The starting design is a nanobody modelled against an MmcQ/YjbR family DNA-binding protein from Bacteroidales, possibly one domain of it. Every structure and binding verdict here comes from computation, not measurement.

Target: MDIEALRDYCLSKGLATECFPFDETTLVFKVGSKMFAWVDLENPEWVILKSDPDEAIDLRDRYADILPAYHMNKKHWIQVRLEGGVPARVLKELVDCSYRLVIAKMTRKERMSLFPDGKYF

Starting nanobody, numbered sequentially: QVQLVESGGGLVQAGGSLRLSCTASGRSISTYNMAWFRQAPGKERDRVSAITKEDNIPWYHDSVKGRFTISRDNAKNTVYLQMNSLKPEDTAVYYCAATLSDNLQDEENYKYWGQGTQVTVSS

Predicted starting complex, target first:
Amino acid sequence: MDIEALRDYCLSKGLATECFPFDETTLVFKVGSKMFAWVDLENPEWVILKSDPDEAIDLRDRYADILPAYHMNKKHWIQVRLEGGVPARVLKELVDCSYRLVIAKMTRKERMSLFPDGKYF
Amino acid sequence: QVQLVESGGGLVQAGGSLRLSCTASGRSISTYNMAWFRQAPGKERDRVSAITKEDNIPWYHDSVKGRFTISRDNAKNTVYLQMNSLKPEDTAVYYCAATLSDNLQDEENYKYWGQGTQVTVSS
Repeated sequence: MDIEALRDYCLSKGLATECFPFDETTLVFKVGSKMFAWVDLENPEWVILKSDPDEAIDLRDRYADILPAYHMNKKHWIQVRLEGGVPARVLKELVDCSYRLVIAKMTRKERMSLFPDGKYF
Repeated sequence: QVQLVESGGGLVQAGGSLRLSCTASGRSISTYNMAWFRQAPGKERDRVSAITKEDNIPWYHDSVKGRFTISRDNAKNTVYLQMNSLKPEDTAVYYCAATLSDNLQDEENYKYWGQGTQVTVSS
């Protein structure tokens, strides 16, 4: 799965947006105010995603191309190599998991405002 | 209004480490995107690192990636900059700054600034 396909998939998530909050090369995908995926366009081989700490351990055991995220809270963030040994279906599942984890961390008020029928949790 | 006070600066030999602290009063730092800037004599002020207000997503200038680590402790109302493997080129006044804007890139978006702390790295 290349970076353009990843971008399209991230933007397909409900209420997802993209922005450059830090500089001209750090592409971030957000839902509401929360970031669920990002890519350094100067090192575009990696996507950074949120993960459950226990699942992150299992993922890193299964895939050489999944590492603890560089310069992030390594307990909750992973980096996944694009166009590597991770199948596209697995990468999409990891994006979905990051998206849901970020929504779960929202306040109840914010979550209900964005998703009044609860379908994106 | 939030007031910011930096501490932890000083003189250190090349290869050494320092930890800068930026303690806020008046408001919780949890509501601000935070950044560290530095200015060397005769140079423009540059953004060194930033951290987002909710998800704690860090950003680093290329010149400090792998050597500096930004962190936030909301209980202490403090942002830290851990500086390792310091070089003479890191010599500058370091400023902590806060913004409510989601654009952390533009210096003019930072409305609240500390007075700065001097970091001097000797060879």

The binder's CDR2 lies across target F22, M35 and M72, while CDR3 meets the target's P21–D23 loop and K30. Framework residues also reach the target. Each mutant carries swaps made in the parent, the best binder so far, and is compared with it.

## Mutant 1

Q: After D55I, I57V and P58A, does predicted binding go down?

A: Yes, it falls, and the model cannot place the mutant reliably. Binder D55 hydrogen-bonds to the backbone of target M35, which an isoleucine side chain cannot do. The smaller residues at 57 and 58 may also cover target M72 less well.

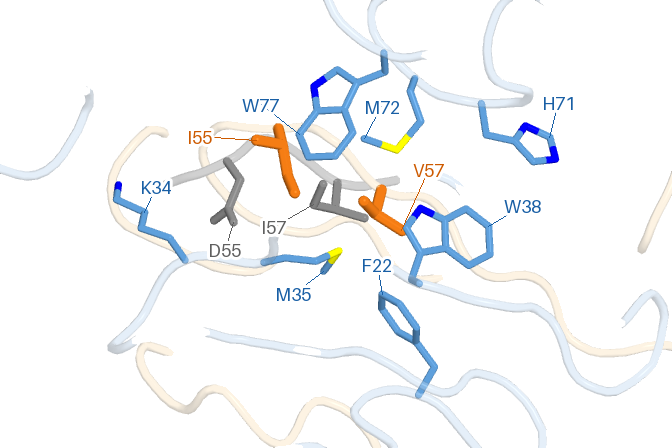
I57V and D55I near target F22, M35 and M72, with old side chains gray, new ones orange and target residues blue. Throughout, dashed lines are the polar contacts of just the one model drawn; a bond that most other predictions lack is treated as absent in the text.

## Mutant 2

Q: Would D55Y and P58L leave binding unaffected?

A: No, predicted binding drops, with no dependable pose. Tyrosine may be too long to keep the hydrogen bond to target M35, and leucine removes proline's backbone constraint beside target M72.

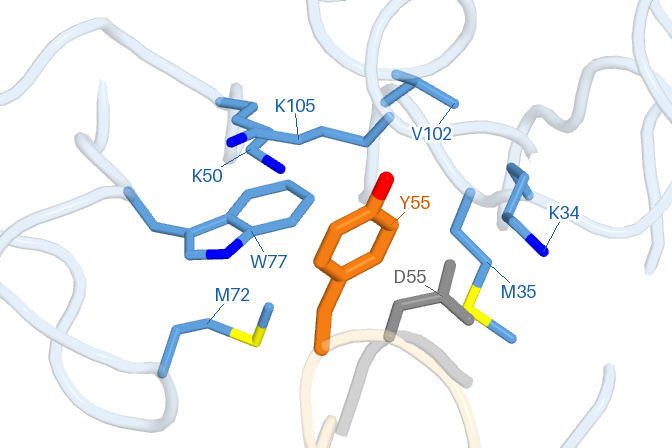
D55Y near target K34, M35 and M72.

## Mutant 3

Q: Could K53S and D102E boost binding?

A: No, they are predicted to reduce it, and the placement is uncertain. Binder K53 has no stable contact, but D102 forms a salt bridge with target K30. Glutamate keeps the charge, though its extra length may fit poorly.

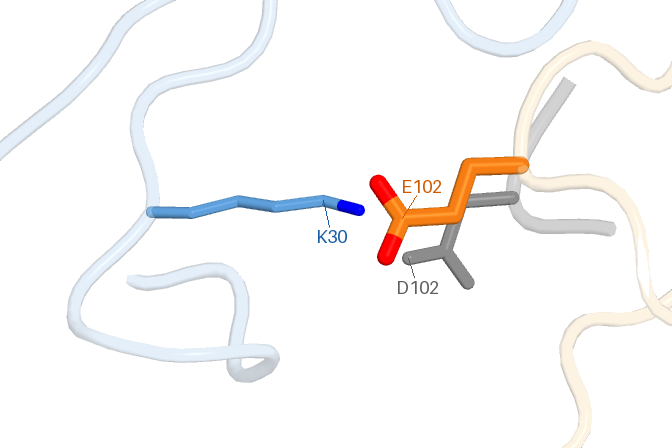
D102E with target K30.

## Mutant 4

Q: Does the mutant with T52I and D102E bind more tightly than the parent?

A: No, modelled binding is weaker, without a trustworthy pose. Binder T52 rests against target F22 and M35, where isoleucine adds bulk and removes a hydroxyl. D102E recurs, but is not tested alone.

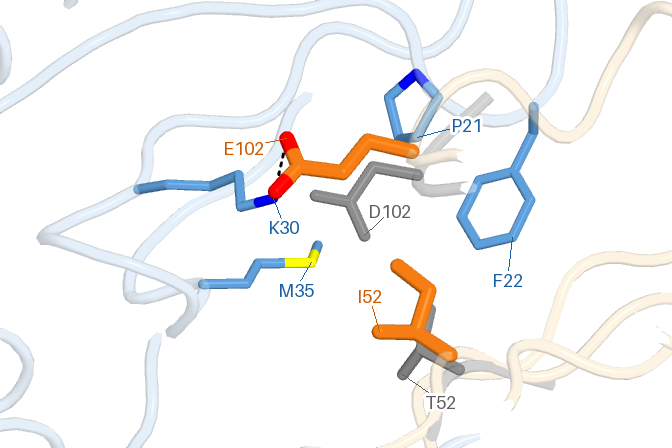
T52I and D102E near target F22, K30 and M35.

## Mutant 5

Q: Do E54D and Q105R impair binding?

A: No, they improve predicted binding, and this mutant becomes the parent. Binder R105 keeps glutamine's backbone hydrogen bond to target P21 and its packing on F22 and D23. Its positive charge plausibly suits this acidic loop.

Binder D54 still hydrogen-bonds to target S33, trades the K34 salt bridge for a backbone hydrogen bond, and no longer sits close to the like-charged target E110. Binder K65 gains contact with target H71. Either swap could explain the gain.

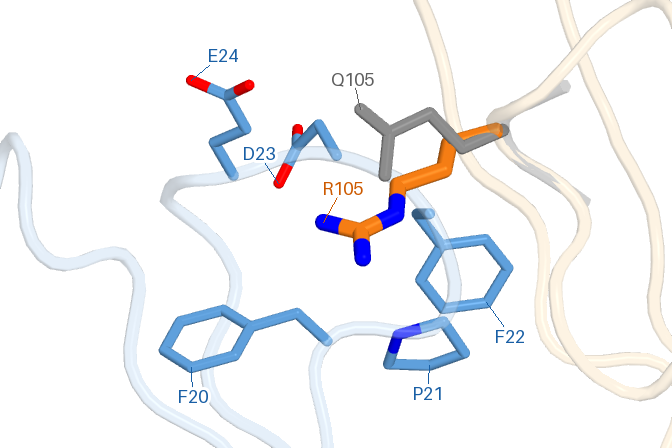
Q105R beside target P21, F22, D23 and E24.

## Mutant 6

Q: With I57V and R105W, does binding go down?

A: Yes, predicted binding falls sharply, and no reliable pose emerges. Valine offers less surface to target F22, M35, M72 and W77, while tryptophan replaces a flexible cation with a bulky neutral ring beside target D23.

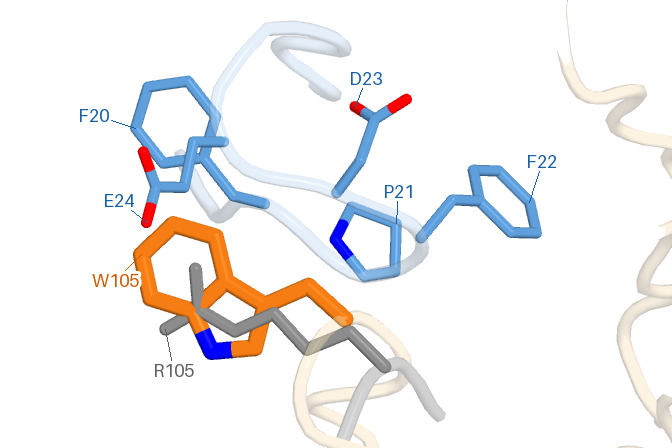
R105W beside target F22, D23 and E24.

## Mutant 7

Q: Is binding unaffected by R105K and K111Q?

A: No, it is predicted to drop. Binder K105 keeps arginine's contacts and even adds a salt bridge to target E24, while position 111 makes no lasting contact either way. The contacts do not explain the loss.

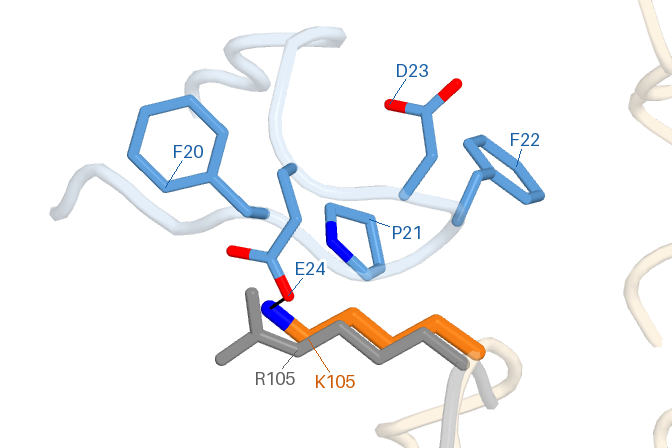
R105K beside target F22, D23 and E24.

## Mutant 8

Q: Could D102E and N103D strengthen binding?

A: No, the prediction is much weaker, with no settled placement. In this parent, binder D102 only grazes target P21 and K30, and N103 grazes P21. Added negative charge near an acidic loop may hurt, but such light contacts explain little.

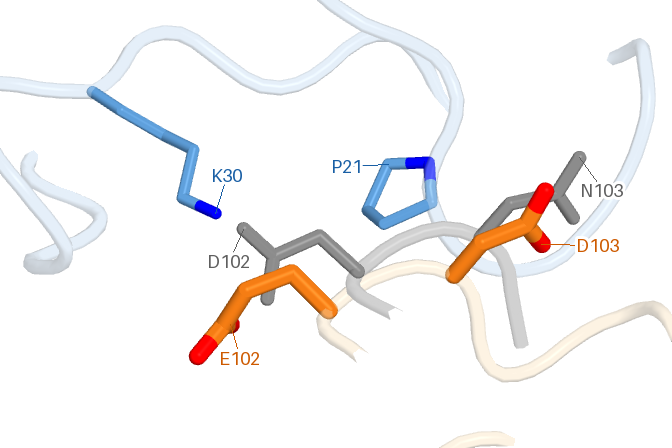
D102E and N103D near target P21 and K30.

## Mutant 9

Q: Do T52R, L104T and R105V give tighter binding than the parent's?

A: No, computed binding is far weaker and the pose unreliable. All three original residues touch target F22. Arginine may crowd that ring, while the β-branched threonine and valine may disturb the backbone hydrogen bonds to target P21.

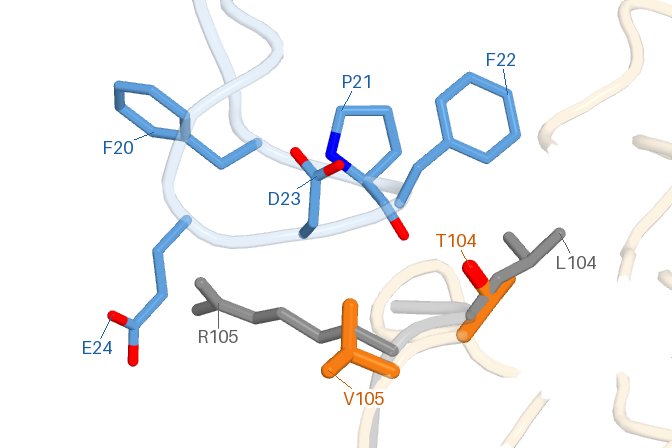
R105V and L104T near target P21, F22 and D23, overlaid on the parent's pose.

## Mutant 10

Q: Do D54E and I57L harm binding?

A: No, predicted binding improves, making this the new parent. Binder E54 regains its salt bridge with target K34. Binder L57 keeps target F22, M35 and M72 but touches W38 instead of W77, so leucine's shape may suit this hydrophobic patch.

Binder A50, D55 and P58 gain packing on target F22, M35 and H71 respectively, while binder K65 loses H71. The two swaps' contributions cannot be separated.

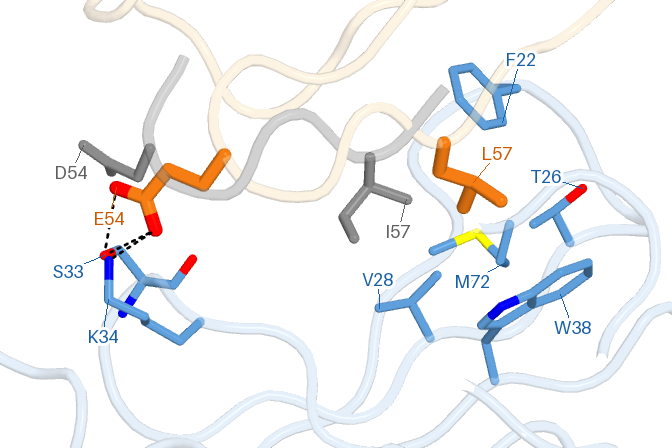
I57L and D54E near target F22, K34, W38 and M72.

## Mutant 11

Q: After A50Y and N103V, does binding decline?

A: Yes, steeply in the prediction, which finds no convincing pose. Binder A50 sits against target F22, probably leaving little room for tyrosine. Binder N103 merely brushes target P21, so valine's role is unclear.

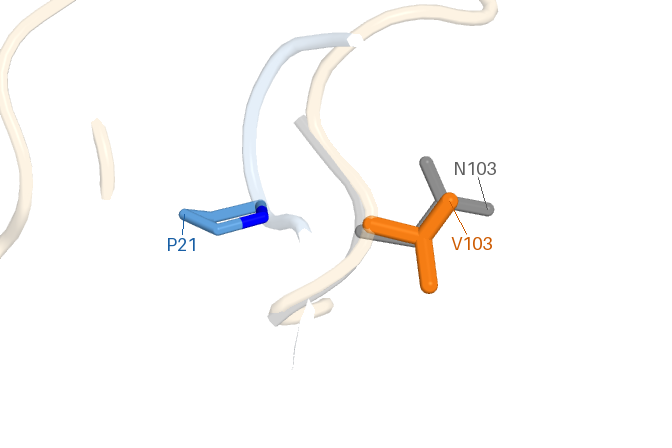
N103V beside target P21, overlaid on the parent's pose.

## Mutant 12

Q: Would W59Y, D102Y and R105H leave binding as it is?

A: No, modelled binding drops greatly and the placement is doubtful. Tyrosine may not reproduce binder W59's packing on target F22 and hydrogen bond to D23. D102Y removes the charge paired with target K30, and histidine is shorter than arginine and mostly neutral.

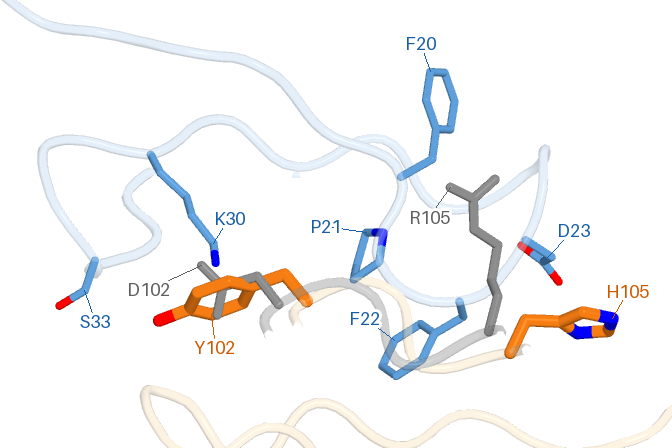
R105H and D102Y near target F22, D23 and K30, overlaid on the parent's pose.

## Mutant 13

Q: Could A50E and R105D enhance binding?

A: No, they are expected to reduce it greatly, and the model cannot place the binder with confidence. Both original residues lie against target F22. Acids there would probably be costly to bury and be repelled by target D23 and E24.

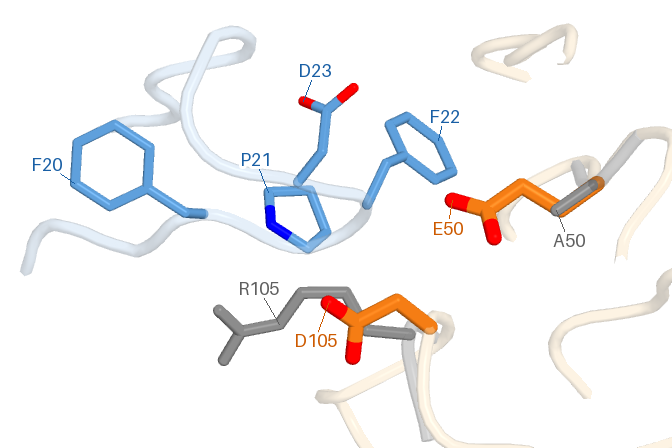
R105D and A50E near target F22 and D23, overlaid on the parent's pose.

## Mutant 14

Q: With D55E, L57D and L104D, is binding tighter than the parent's?

A: No, it is predicted to be far weaker, with no credible pose. Both leucines cover target F22, and aspartate is a poor partner for hydrophobic surface. The longer glutamate may also miss binder D55's hydrogen bond to target M35.

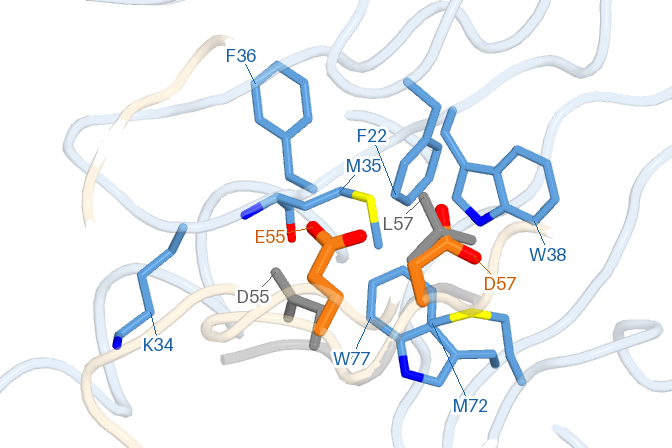
L57D and D55E near target F22, M35 and W38, overlaid on the parent's pose.

## Mutant 15

Q: Do L57F and P58I impair binding?

A: Yes, predicted binding is severely impaired, although both new residues keep the same target partners. Binder A50 loses target F22, and binder D55 loses its hydrogen bond and packing with target M35, pairing with target K50 instead. The added bulk or the lost proline may shift CDR2.

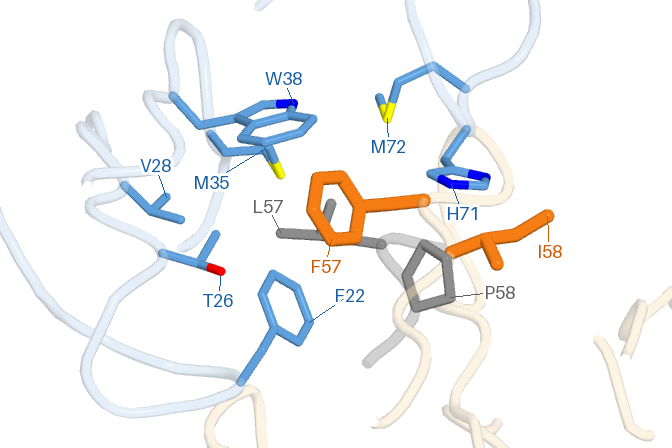
L57F and P58I near target F22, M35, W38 and H71.

## Mutant 16

Q: After I51Y, N56D and N103Q, does binding go down?

A: No, predicted binding goes up, and this mutant becomes the parent. The new residues make only glancing contacts: Y51 with target F22, D56 with M72, and Q103 with F20 and P21.

Binder R105 gains a salt bridge to target E24, and E54 packs against target S33. Binder D102 loses its bridge to target K30, and L104 its packing on P21. The benefit may be indirect, through loop positioning, and no single swap can take the credit.

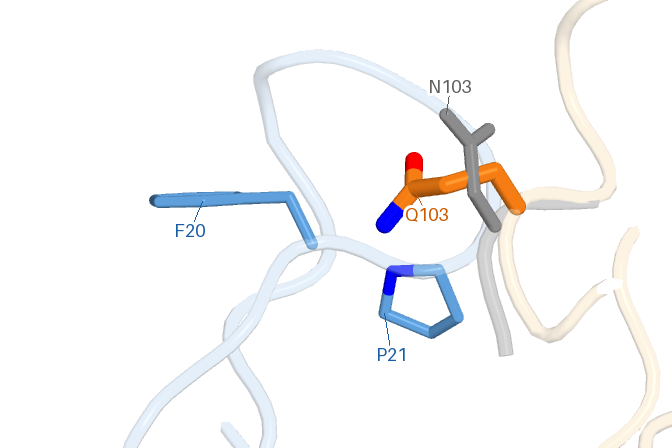
N103Q beside target F20 and P21.

## Mutant 17

Q: Would E54D and L57I leave binding unchanged?

A: No, predicted binding drops sharply. Binder D54 lacks the salt bridge to target K34, I57 touches target W77 instead of W38, and A50 loses target F22. Added packing on target D23, K34 and H71 apparently does not compensate. Reversing the swaps of mutant 10 again favors E54 with L57, as a pair.

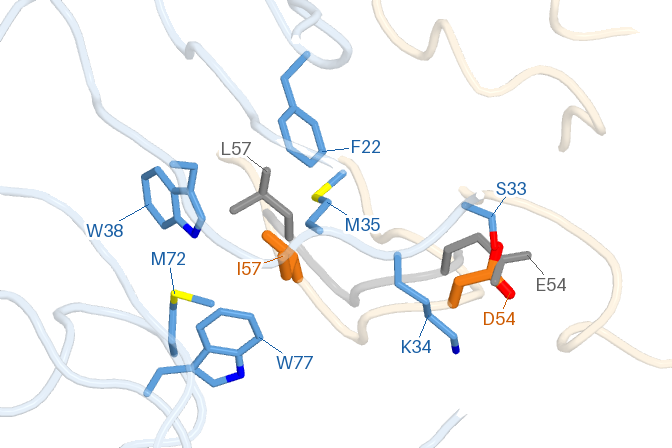
L57I and E54D near target F22, K34, W38 and W77.

## The final design

The best design is mutant 16, which carries I51Y, N56D, I57L, N103Q and Q105R relative to the start. Its predicted binding is far better than the starting design's, and its modelled interface is moderately confident.

Final sequence: QVQLVESGGGLVQAGGSLRLSCTASGRSISTYNMAWFRQAPGKERDRVSAYTKEDDLPWYHDSVKGRFTISRDNAKNTVYLQMNSLKPEDTAVYYCAATLSDQLRDEENYKYWGQGTQVTVSS

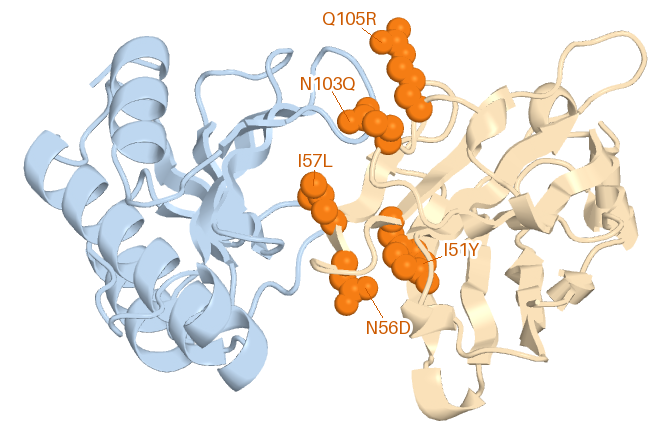
The final complex, with the target pale blue, the binder pale orange and side chains that differ from the start as orange spheres.

## What this target wants

The predictions favor a binder that surrounds target F22, using small side chains at 50 and 52, leucines at 57 and 104, and tryptophan at 59. Binder L57 also covers target M35, W38 and M72, while P58 and Y60 rest on target H71.

Polar contacts frame this core. Binder R47 and L104 hydrogen-bond to the target backbone at F22 and P21, and binder W59 to target D23. The favored charges are E54 against target K34, D55 at the backbone of target M35, and R105 beside target E24.

The predictions disfavor acids or extra bulk against F22, and every mutant replacing D55, P58 or D102 fares worse. Since swaps always come in groups, these preferences are inferences. Even conservative swaps deserve caution, and an added salt bridge does not by itself mean better predicted binding.